# Mutating a minibinder against a phosphopantetheine-binding protein

The target is a phosphopantetheine-binding protein from Actinomycetes.

Target sequence: MLSTADIKERVVEQLMETLEDVGVVVPGIDGSDELNALGLSSMLYARLVLKLEAEFGVEVFSGAEQPPNVRTVDDVVDAFARAIA

Starting binder: SELDEEVDEFQEYVEQLIEKYKENKKLSPEEIVRKILNRIKKIFSSFSDDEREIELINEFFDQKAEEYKDYEDEDPSYILRKIVKELLKYAA

Backbone model:
Amino acid sequence: MLSTADIKERVVEQLMETLEDVGVVVPGIDGSDELNALGLSSMLYARLVLKLEAEFGVEVFSGAEQPPNVRTVDDVVDAFARAIA
Amino acid sequence: SELDEEVDEFQEYVEQLIEKYKENKKLSPEEIVRKILNRIKKIFSSFSDDEREIELINEFFDQKAEEYKDYEDEDPSYILRKIVKELLKYAA
């Protein structure tokens, strides 16, 4: 059973790993942190999303014409929480 | 190069999607490319809050989907890798 807190834990973990791959180390990640302020490029963001989709076994943004803007860590968590539900 | 490495890292996950869609034997290679392009389009455009940038991203992927819709014998992996590499060249 996955709670939103469990989803957030995995998102933060994978985000840290993605940033570490390009030499960015952050001491902590908060849900309100903006993804681009943490150093995430659009390409790294897309890779992160696909990586999380594979891990959770879901596809995000299905059925919507234009997805809402994903700006913060919590926005990623919300997208996956919605897809998992 | 760094560009090629970045494309390779991303392409690893594209390959997983290709294999997932190939399990549905009713999908042609062209349909697989189109489905993945639509998904990538939505992922990339979701990262922007700038309407002009969103329009450019959507137009890029829509144009690529139209451009490659008649490439029935091409490997989806090869097509998608080329398209992702082109996107990275446009990154300003």

All structures and binding effects described here are computed, and none has been measured.

## Round 1: Y13T

Y13T, in the binder's first helix, improves predicted binding. The tyrosine lies against target R47, L50 and K51, whereas the smaller threonine touches only L50. Binder K20, Y21 and R39 also lose polar links to target E59. These losses do not explain the gain, although the ring may be too bulky here. The mutation is carried forward.

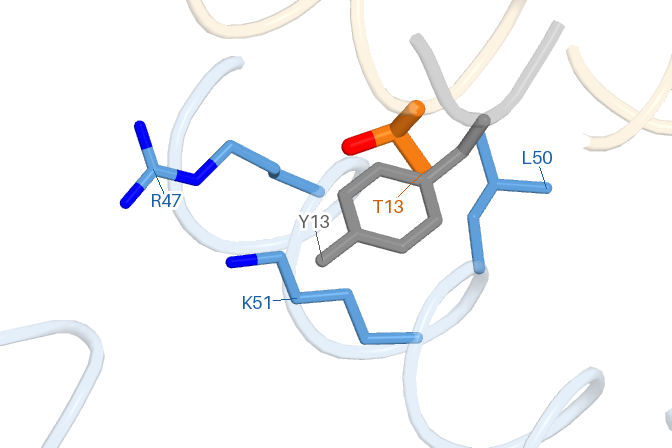
Y13T beside target R47, L50 and K51, with the old side chain in gray, the new one in orange and target residues in blue. Throughout, dashed lines are the polar contacts of just the one model drawn; the discussion ignores those that don't recur across predictions.

## Round 2: K42A

With K42A in helix 2, computed binding goes down. The lysine rests against target F61 and P67 and hydrogen-bonds to the backbone of G63. Alanine keeps only the F61 contact, and binder S45 and N58 lose their hydrogen bonds to target Q66. A methyl group probably covers too little of this target loop. K42 stays.

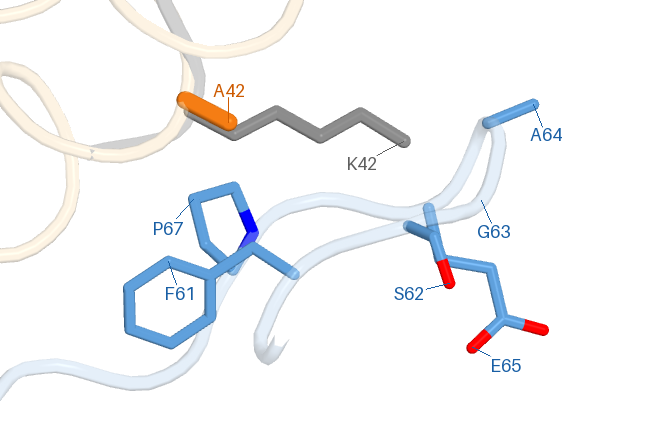
K42A with target F61, S62, G63, A64, E65 and P67.

## Round 3: I54F

I54F, in helix 3, is predicted to weaken binding greatly. Both side chains touch target Q66, but with phenylalanine present, binder K42 loses its contacts with target G63 and P67, and binder S45 its hydrogen bond to Q66. The ring may disturb the fit of helix 2 against this loop, despite some new contacts elsewhere. The mutation is dropped.

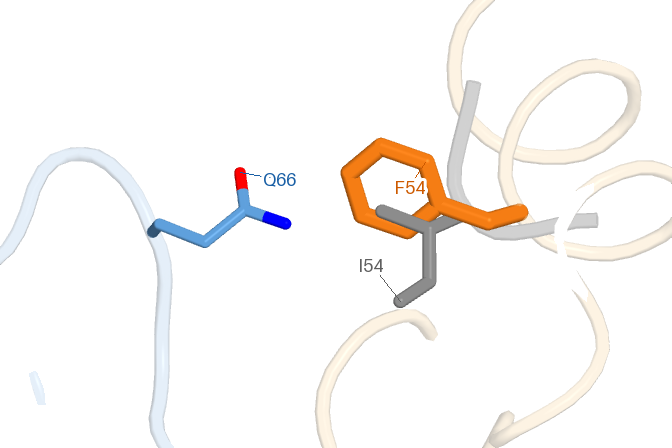
I54F with target Q66.

## Round 4: E9L, L17V and F47Y

Combining E9L and L17V in helix 1 with F47Y in helix 2 raises computed binding. Y47 keeps the ring's contacts with target L35, S42 and Y45, and its hydroxyl adds hydrogen bonds to the backbone of N36 and L40. L9 gives up a salt bridge to target R47 but still lies against it, while binder E12 takes over the charge pairing. Position 17 only grazes target L50 either way. No single mutation can be credited, and all three join Y13T in the best design so far.

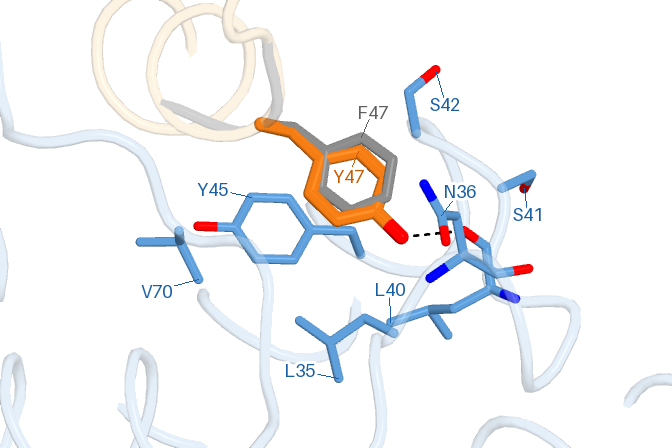
F47Y with target L35, N36, L40, S41, S42, Y45 and V70.

## Round 5: F10L, Y47F and S48L

Predicted binding is essentially unchanged by F10L, Y47F and S48L together. L10 still meets target A46 and R47 but no longer reaches M43 or L50, while binder L87 and L88 move into contact with M43. F47 keeps the ring contacts without the hydrogen bonds, suggesting that the hydroxyl is dispensable in this combination. Loop position 48 binds target N69 through its backbone, which leucine preserves. None is adopted.

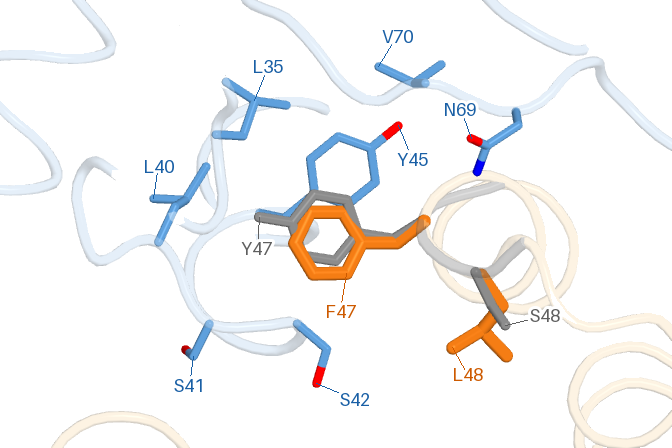
Y47F and S48L with target L35, L40, S41, S42, Y45, N69 and V70.

## Round 6: E5D, R39K and Y47N

Computed binding falls sharply with E5D, R39K and Y47N. The short N47 hydrogen-bonds to target S42 and touches Y45, but loses L35 and the backbone bonds to N36 and L40. K39, in helix 2, keeps the arginine's salt bridge to target E53 and adds one to E59. Position 5 goes from marginal contact to none. The shorter reach at binder position 47 is a plausible cause, though not isolated, and the set is discarded.

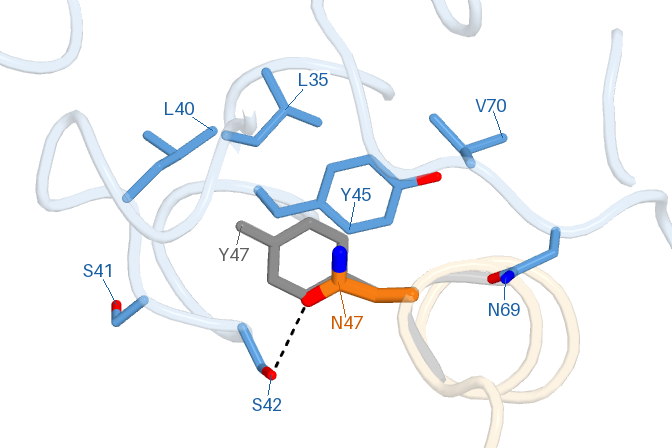
Y47N with target L35, L40, S41, S42, Y45, N69 and V70.

## Round 7: E6Y, R39K and Y47V

E6Y, R39K and Y47V greatly reduce predicted binding. Of the tyrosine's partners, V47 retains only target Y45, so a small nonpolar residue appears to fill this site no better than a small polar one. Y6, in helix 1, trades a hydrogen bond to target S41 and contact with L44 for contact with M43. K39 again pairs with target E53 and E59, and could share the blame in both rounds. Nothing is kept.

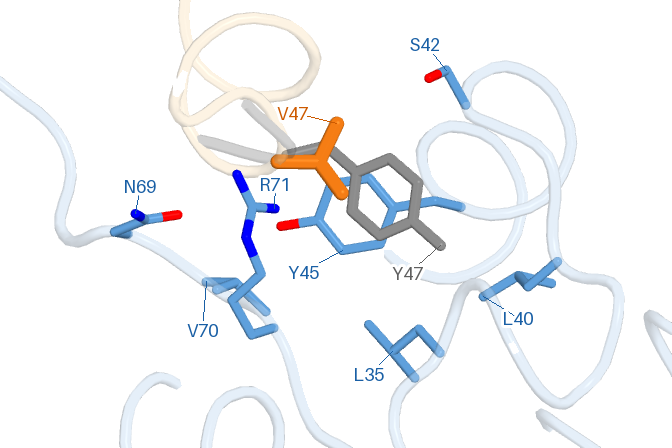
Y47V with target L35, L40, S42, Y45, N69, V70 and R71.

## Round 8: F10L, K42P and S45K

F10L, K42P and S45K leave computed binding about level. P42 loses the lysine's hydrogen bonds to the target backbone but, unlike alanine, touches both F61 and P67, as well as A64. Nonpolar coverage may therefore matter more here than charge. K45 exchanges a hydrogen bond to target Q66 for one to the E65 backbone, and L10 again keeps target A46 and R47. The best design so far stands.

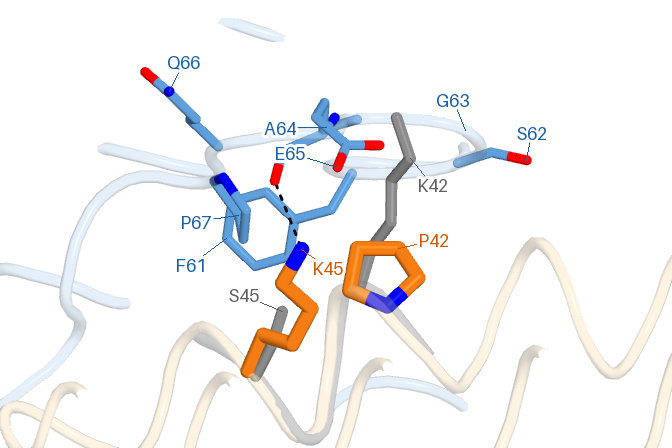
K42P and S45K with target F61, S62, G63, A64, E65, Q66 and P67.

## Round 9: I40V, K42Q and N58Q

The set I40V, K42Q and N58Q is predicted to weaken binding. Shortening binder position 40 removes its contact with target L50. Q42 holds target P67 and the A64 backbone but lets go of F61, and Q58, in helix 3, loses the asparagine's hydrogen bond to target Q66. Each mutation gives something up, so any could contribute. All are dropped.

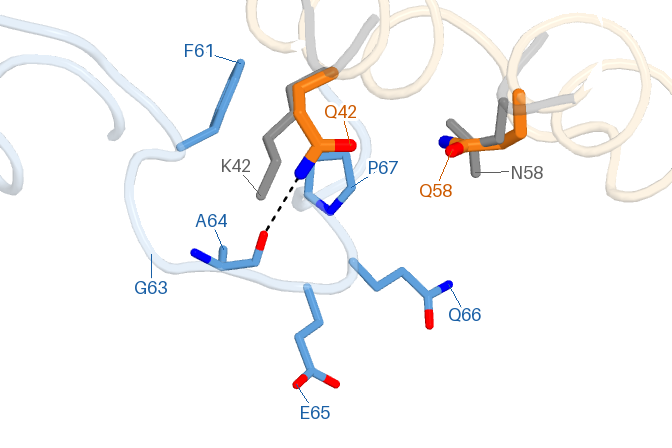
K42Q and N58Q with target F61, G63, A64, E65, Q66 and P67.

## Round 10: E12L

E12L, in helix 1, makes no appreciable difference to predicted binding. The glutamate's salt bridge to target R47 disappears, and leucine finds no lasting partner. The bridge seems to add little, as is common for charge pairs exposed to water. E12 is retained.

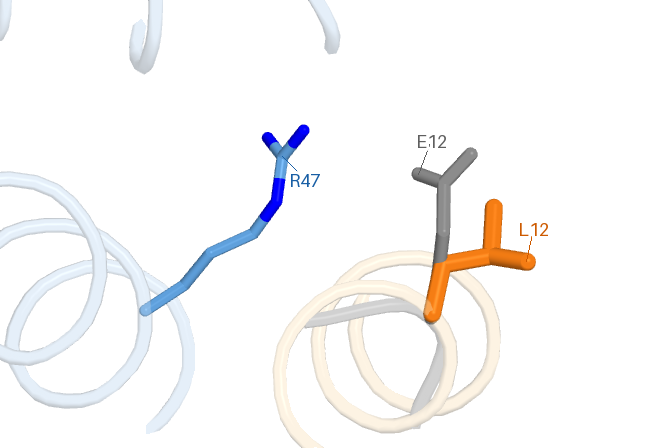
E12L with target R47.

## Round 11: T13Q

Computed binding holds steady with T13Q. Glutamine loses the threonine's hydrogen bond and contact with target R47, keeps L50 and reaches K51. Both residues are less bulky than the starting tyrosine, which fits the idea that size matters more here than a particular hydrogen bond. T13 remains.

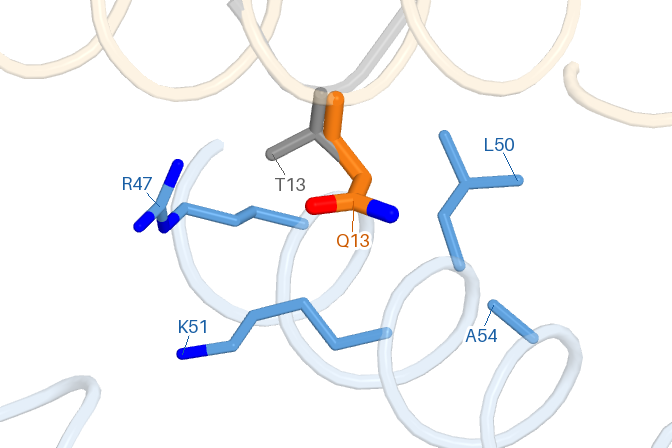
T13Q with target R47, L50, K51 and A54.

## Round 12: Y47R, N58W and L87M

With Y47R, N58W and L87M, predicted binding is about the same. The arginine loses target L35 and S42, but it lies along Y45 and hydrogen-bonds to N36 and the L40 backbone. A long side chain can apparently stand in for the ring. W58 replaces a hydrogen bond to target Q66 with packing, and position 87, in helix 4, still only brushes target M43. The set is not carried forward.

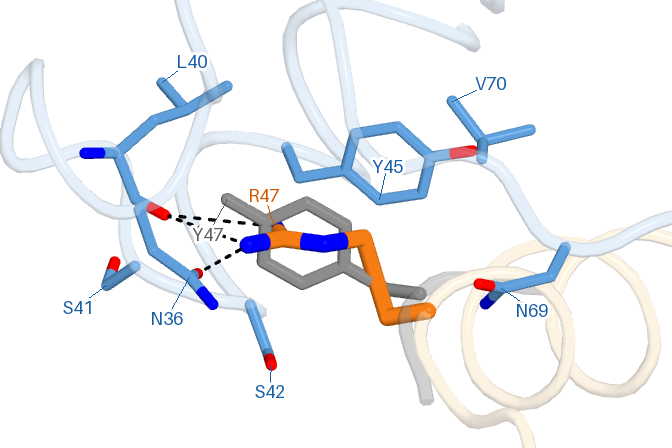
Y47R with target N36, L40, S41, S42, Y45, N69 and V70.

## Round 13: R39K, F44L and S46A

Three helix 2 mutations, R39K, F44L and S46A, lower computed binding. L44 keeps target S42 and A46 but loses the ring's contact with M43. Alanine at binder position 46 still touches target F61 and P67, but has no hydroxyl to bond with Y45, and the backbone link to N69 also goes. K39 pairs with target E53 and E59 as before. The effects cannot be separated, and none of the three is kept.

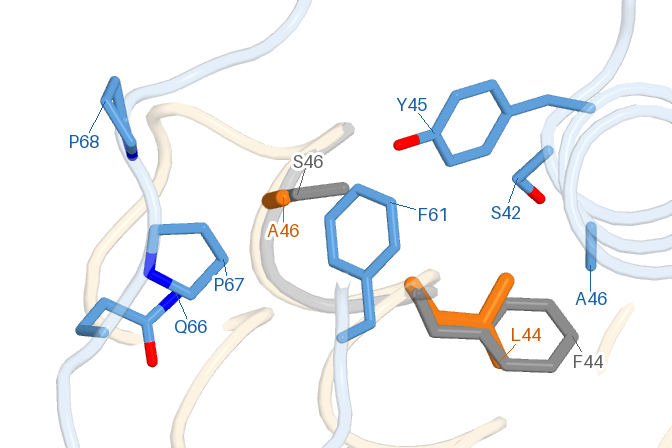
S46A and F44L with target S42, Y45, A46, F61, Q66, P67 and P68.

## Round 14: L9Y, R39K and N58V

Predicted binding is reduced by L9Y, R39K and N58V. Y9 extends beyond target R47 to D21 and L44 and adds hydrogen bonds, but V58 loses target Q66, as does binder S45. K39 still bridges to target E53 and E59. Every set containing R39K has lowered predicted binding, which suggests a preference for arginine, although the mutation never appears alone. The set is discarded.

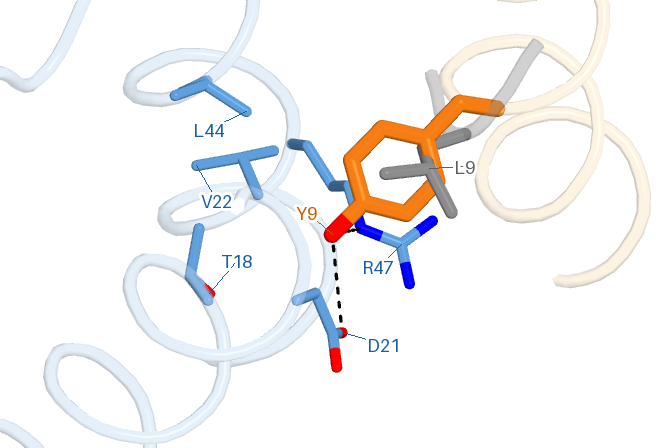
L9Y with target T18, D21, V22, L44 and R47.

## Round 15: I54L

Computed binding goes down with I54L. Both isomers make only glancing contact with target Q66, so direct contacts do not explain the result. As with phenylalanine at this position, binder K42 loses its hydrogen bond to the target G63 backbone. The shape of isoleucine may help position the neighboring binder residues, and I54 stays.

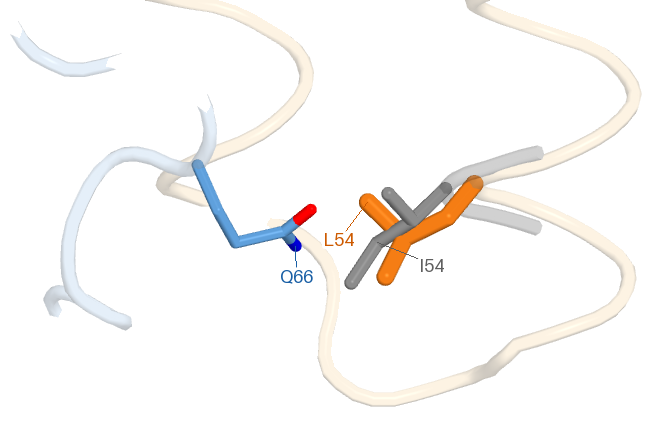
I54L with target Q66.

## Round 16: R39F

R39F is predicted to weaken binding substantially. Arginine forms a salt bridge with target E53 and lies against E59, whereas phenylalanine loses both and touches L50 instead. The likely cost is leaving these acidic side chains without a positive partner, which the new nonpolar contact does not repay. R39 is retained.

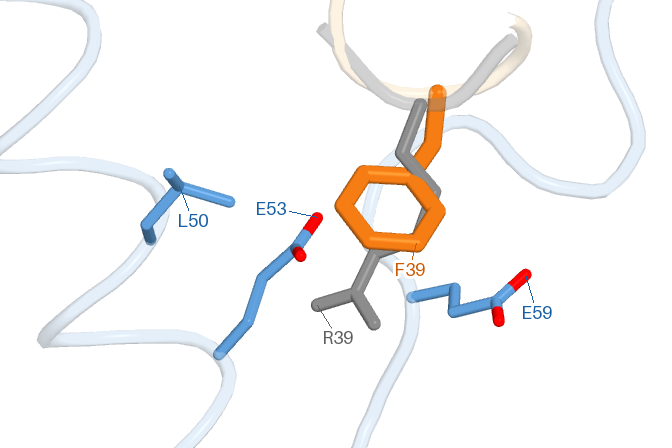
R39F with target L50, E53 and E59.

## Round 17: F10R

Predicted binding drops steeply with F10R. The phenylalanine sits among target M43, A46, R47 and L50. Arginine abandons that packing for a salt bridge with target D21 and brings its positive charge close to R47. Since leucine is tolerated in rounds 5 and 8, the site appears to need a nonpolar side chain, though not necessarily a ring. The mutation is dropped.

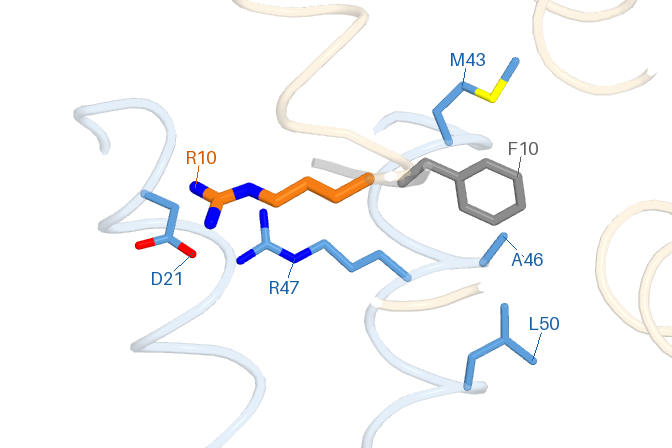
F10R with target D21, M43, A46, R47 and L50.

## Round 18: E6D, S46N and S48N

Together, E6D, S46N and S48N reduce predicted binding. The shorter D6 loses target S41 and L44 and touches M43 instead. N46 keeps hydrogen bonds to target Y45 and V70 but loses P67 and N69, and N48 also loses its backbone bond to N69. A poorer fit against this target loop may be responsible, but no mutation is isolated and none is adopted.

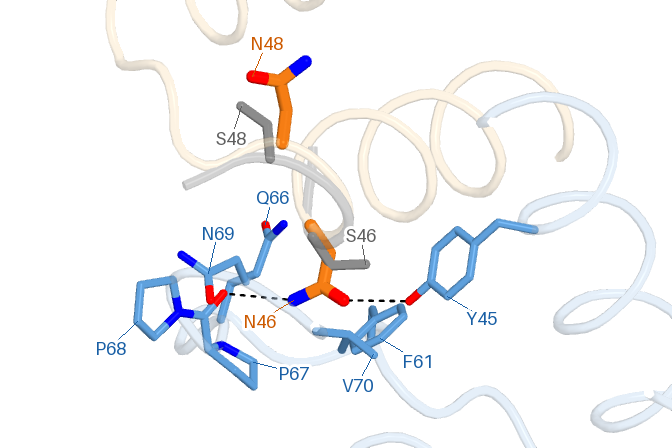
S46N and S48N with target Y45, F61, Q66, P67, P68, N69 and V70.

## The final design

The best design overall comes from round 4 and carries E9L, Y13T, L17V and F47Y. Its predicted binding is greatly improved over the start, and its interface is modelled with confidence.

Final binder: SELDEEVDLFQETVEQVIEKYKENKKLSPEEIVRKILNRIKKIFSSYSDDEREIELINEFFDQKAEEYKDYEDEDPSYILRKIVKELLKYAA

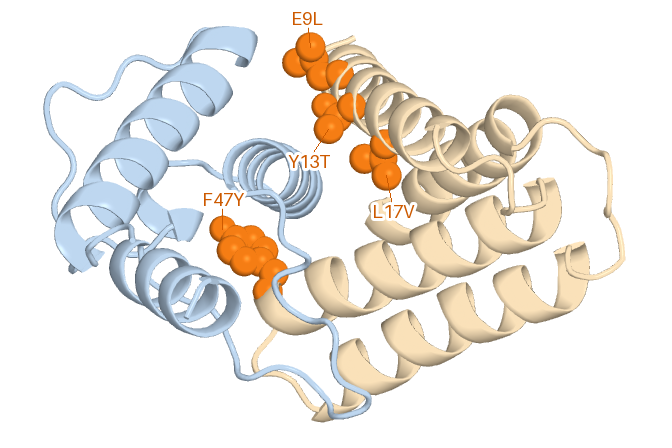
The final complex, with the target in pale blue, the binder in pale orange and the side chains that differ from the start as orange spheres.

## What the target wants from a binder

The predictions favor nonpolar side chains against the target helix bearing M43, A46, V49 and L50, supplied by binder F10, I43 and F44. Leucine appears acceptable at position 10, while arginine is strongly disfavored. I43 is never varied, so its role is inferred from contacts alone. Nearby, threonine or glutamine suits position 13 better than tyrosine, and the salt bridge from position 12 is optional.

Toward target E53 and E59, the models favor a positive charge at binder position 39, probably arginine. Binder position 47 seems to need a large side chain along target Y45: tyrosine, phenylalanine and arginine all occur in designs with comparable predicted binding.

Along the target loop from F61 to V70, the predictions favor a residue at binder position 42 that covers both F61 and P67, with isoleucine at 54. Serine at 46 is the safest choice, although its replacements appear only in combinations.

The changes to avoid are a positive charge at binder position 10, phenylalanine at 39, alanine at 42, phenylalanine or leucine at 54 and, less certainly, short side chains at 47.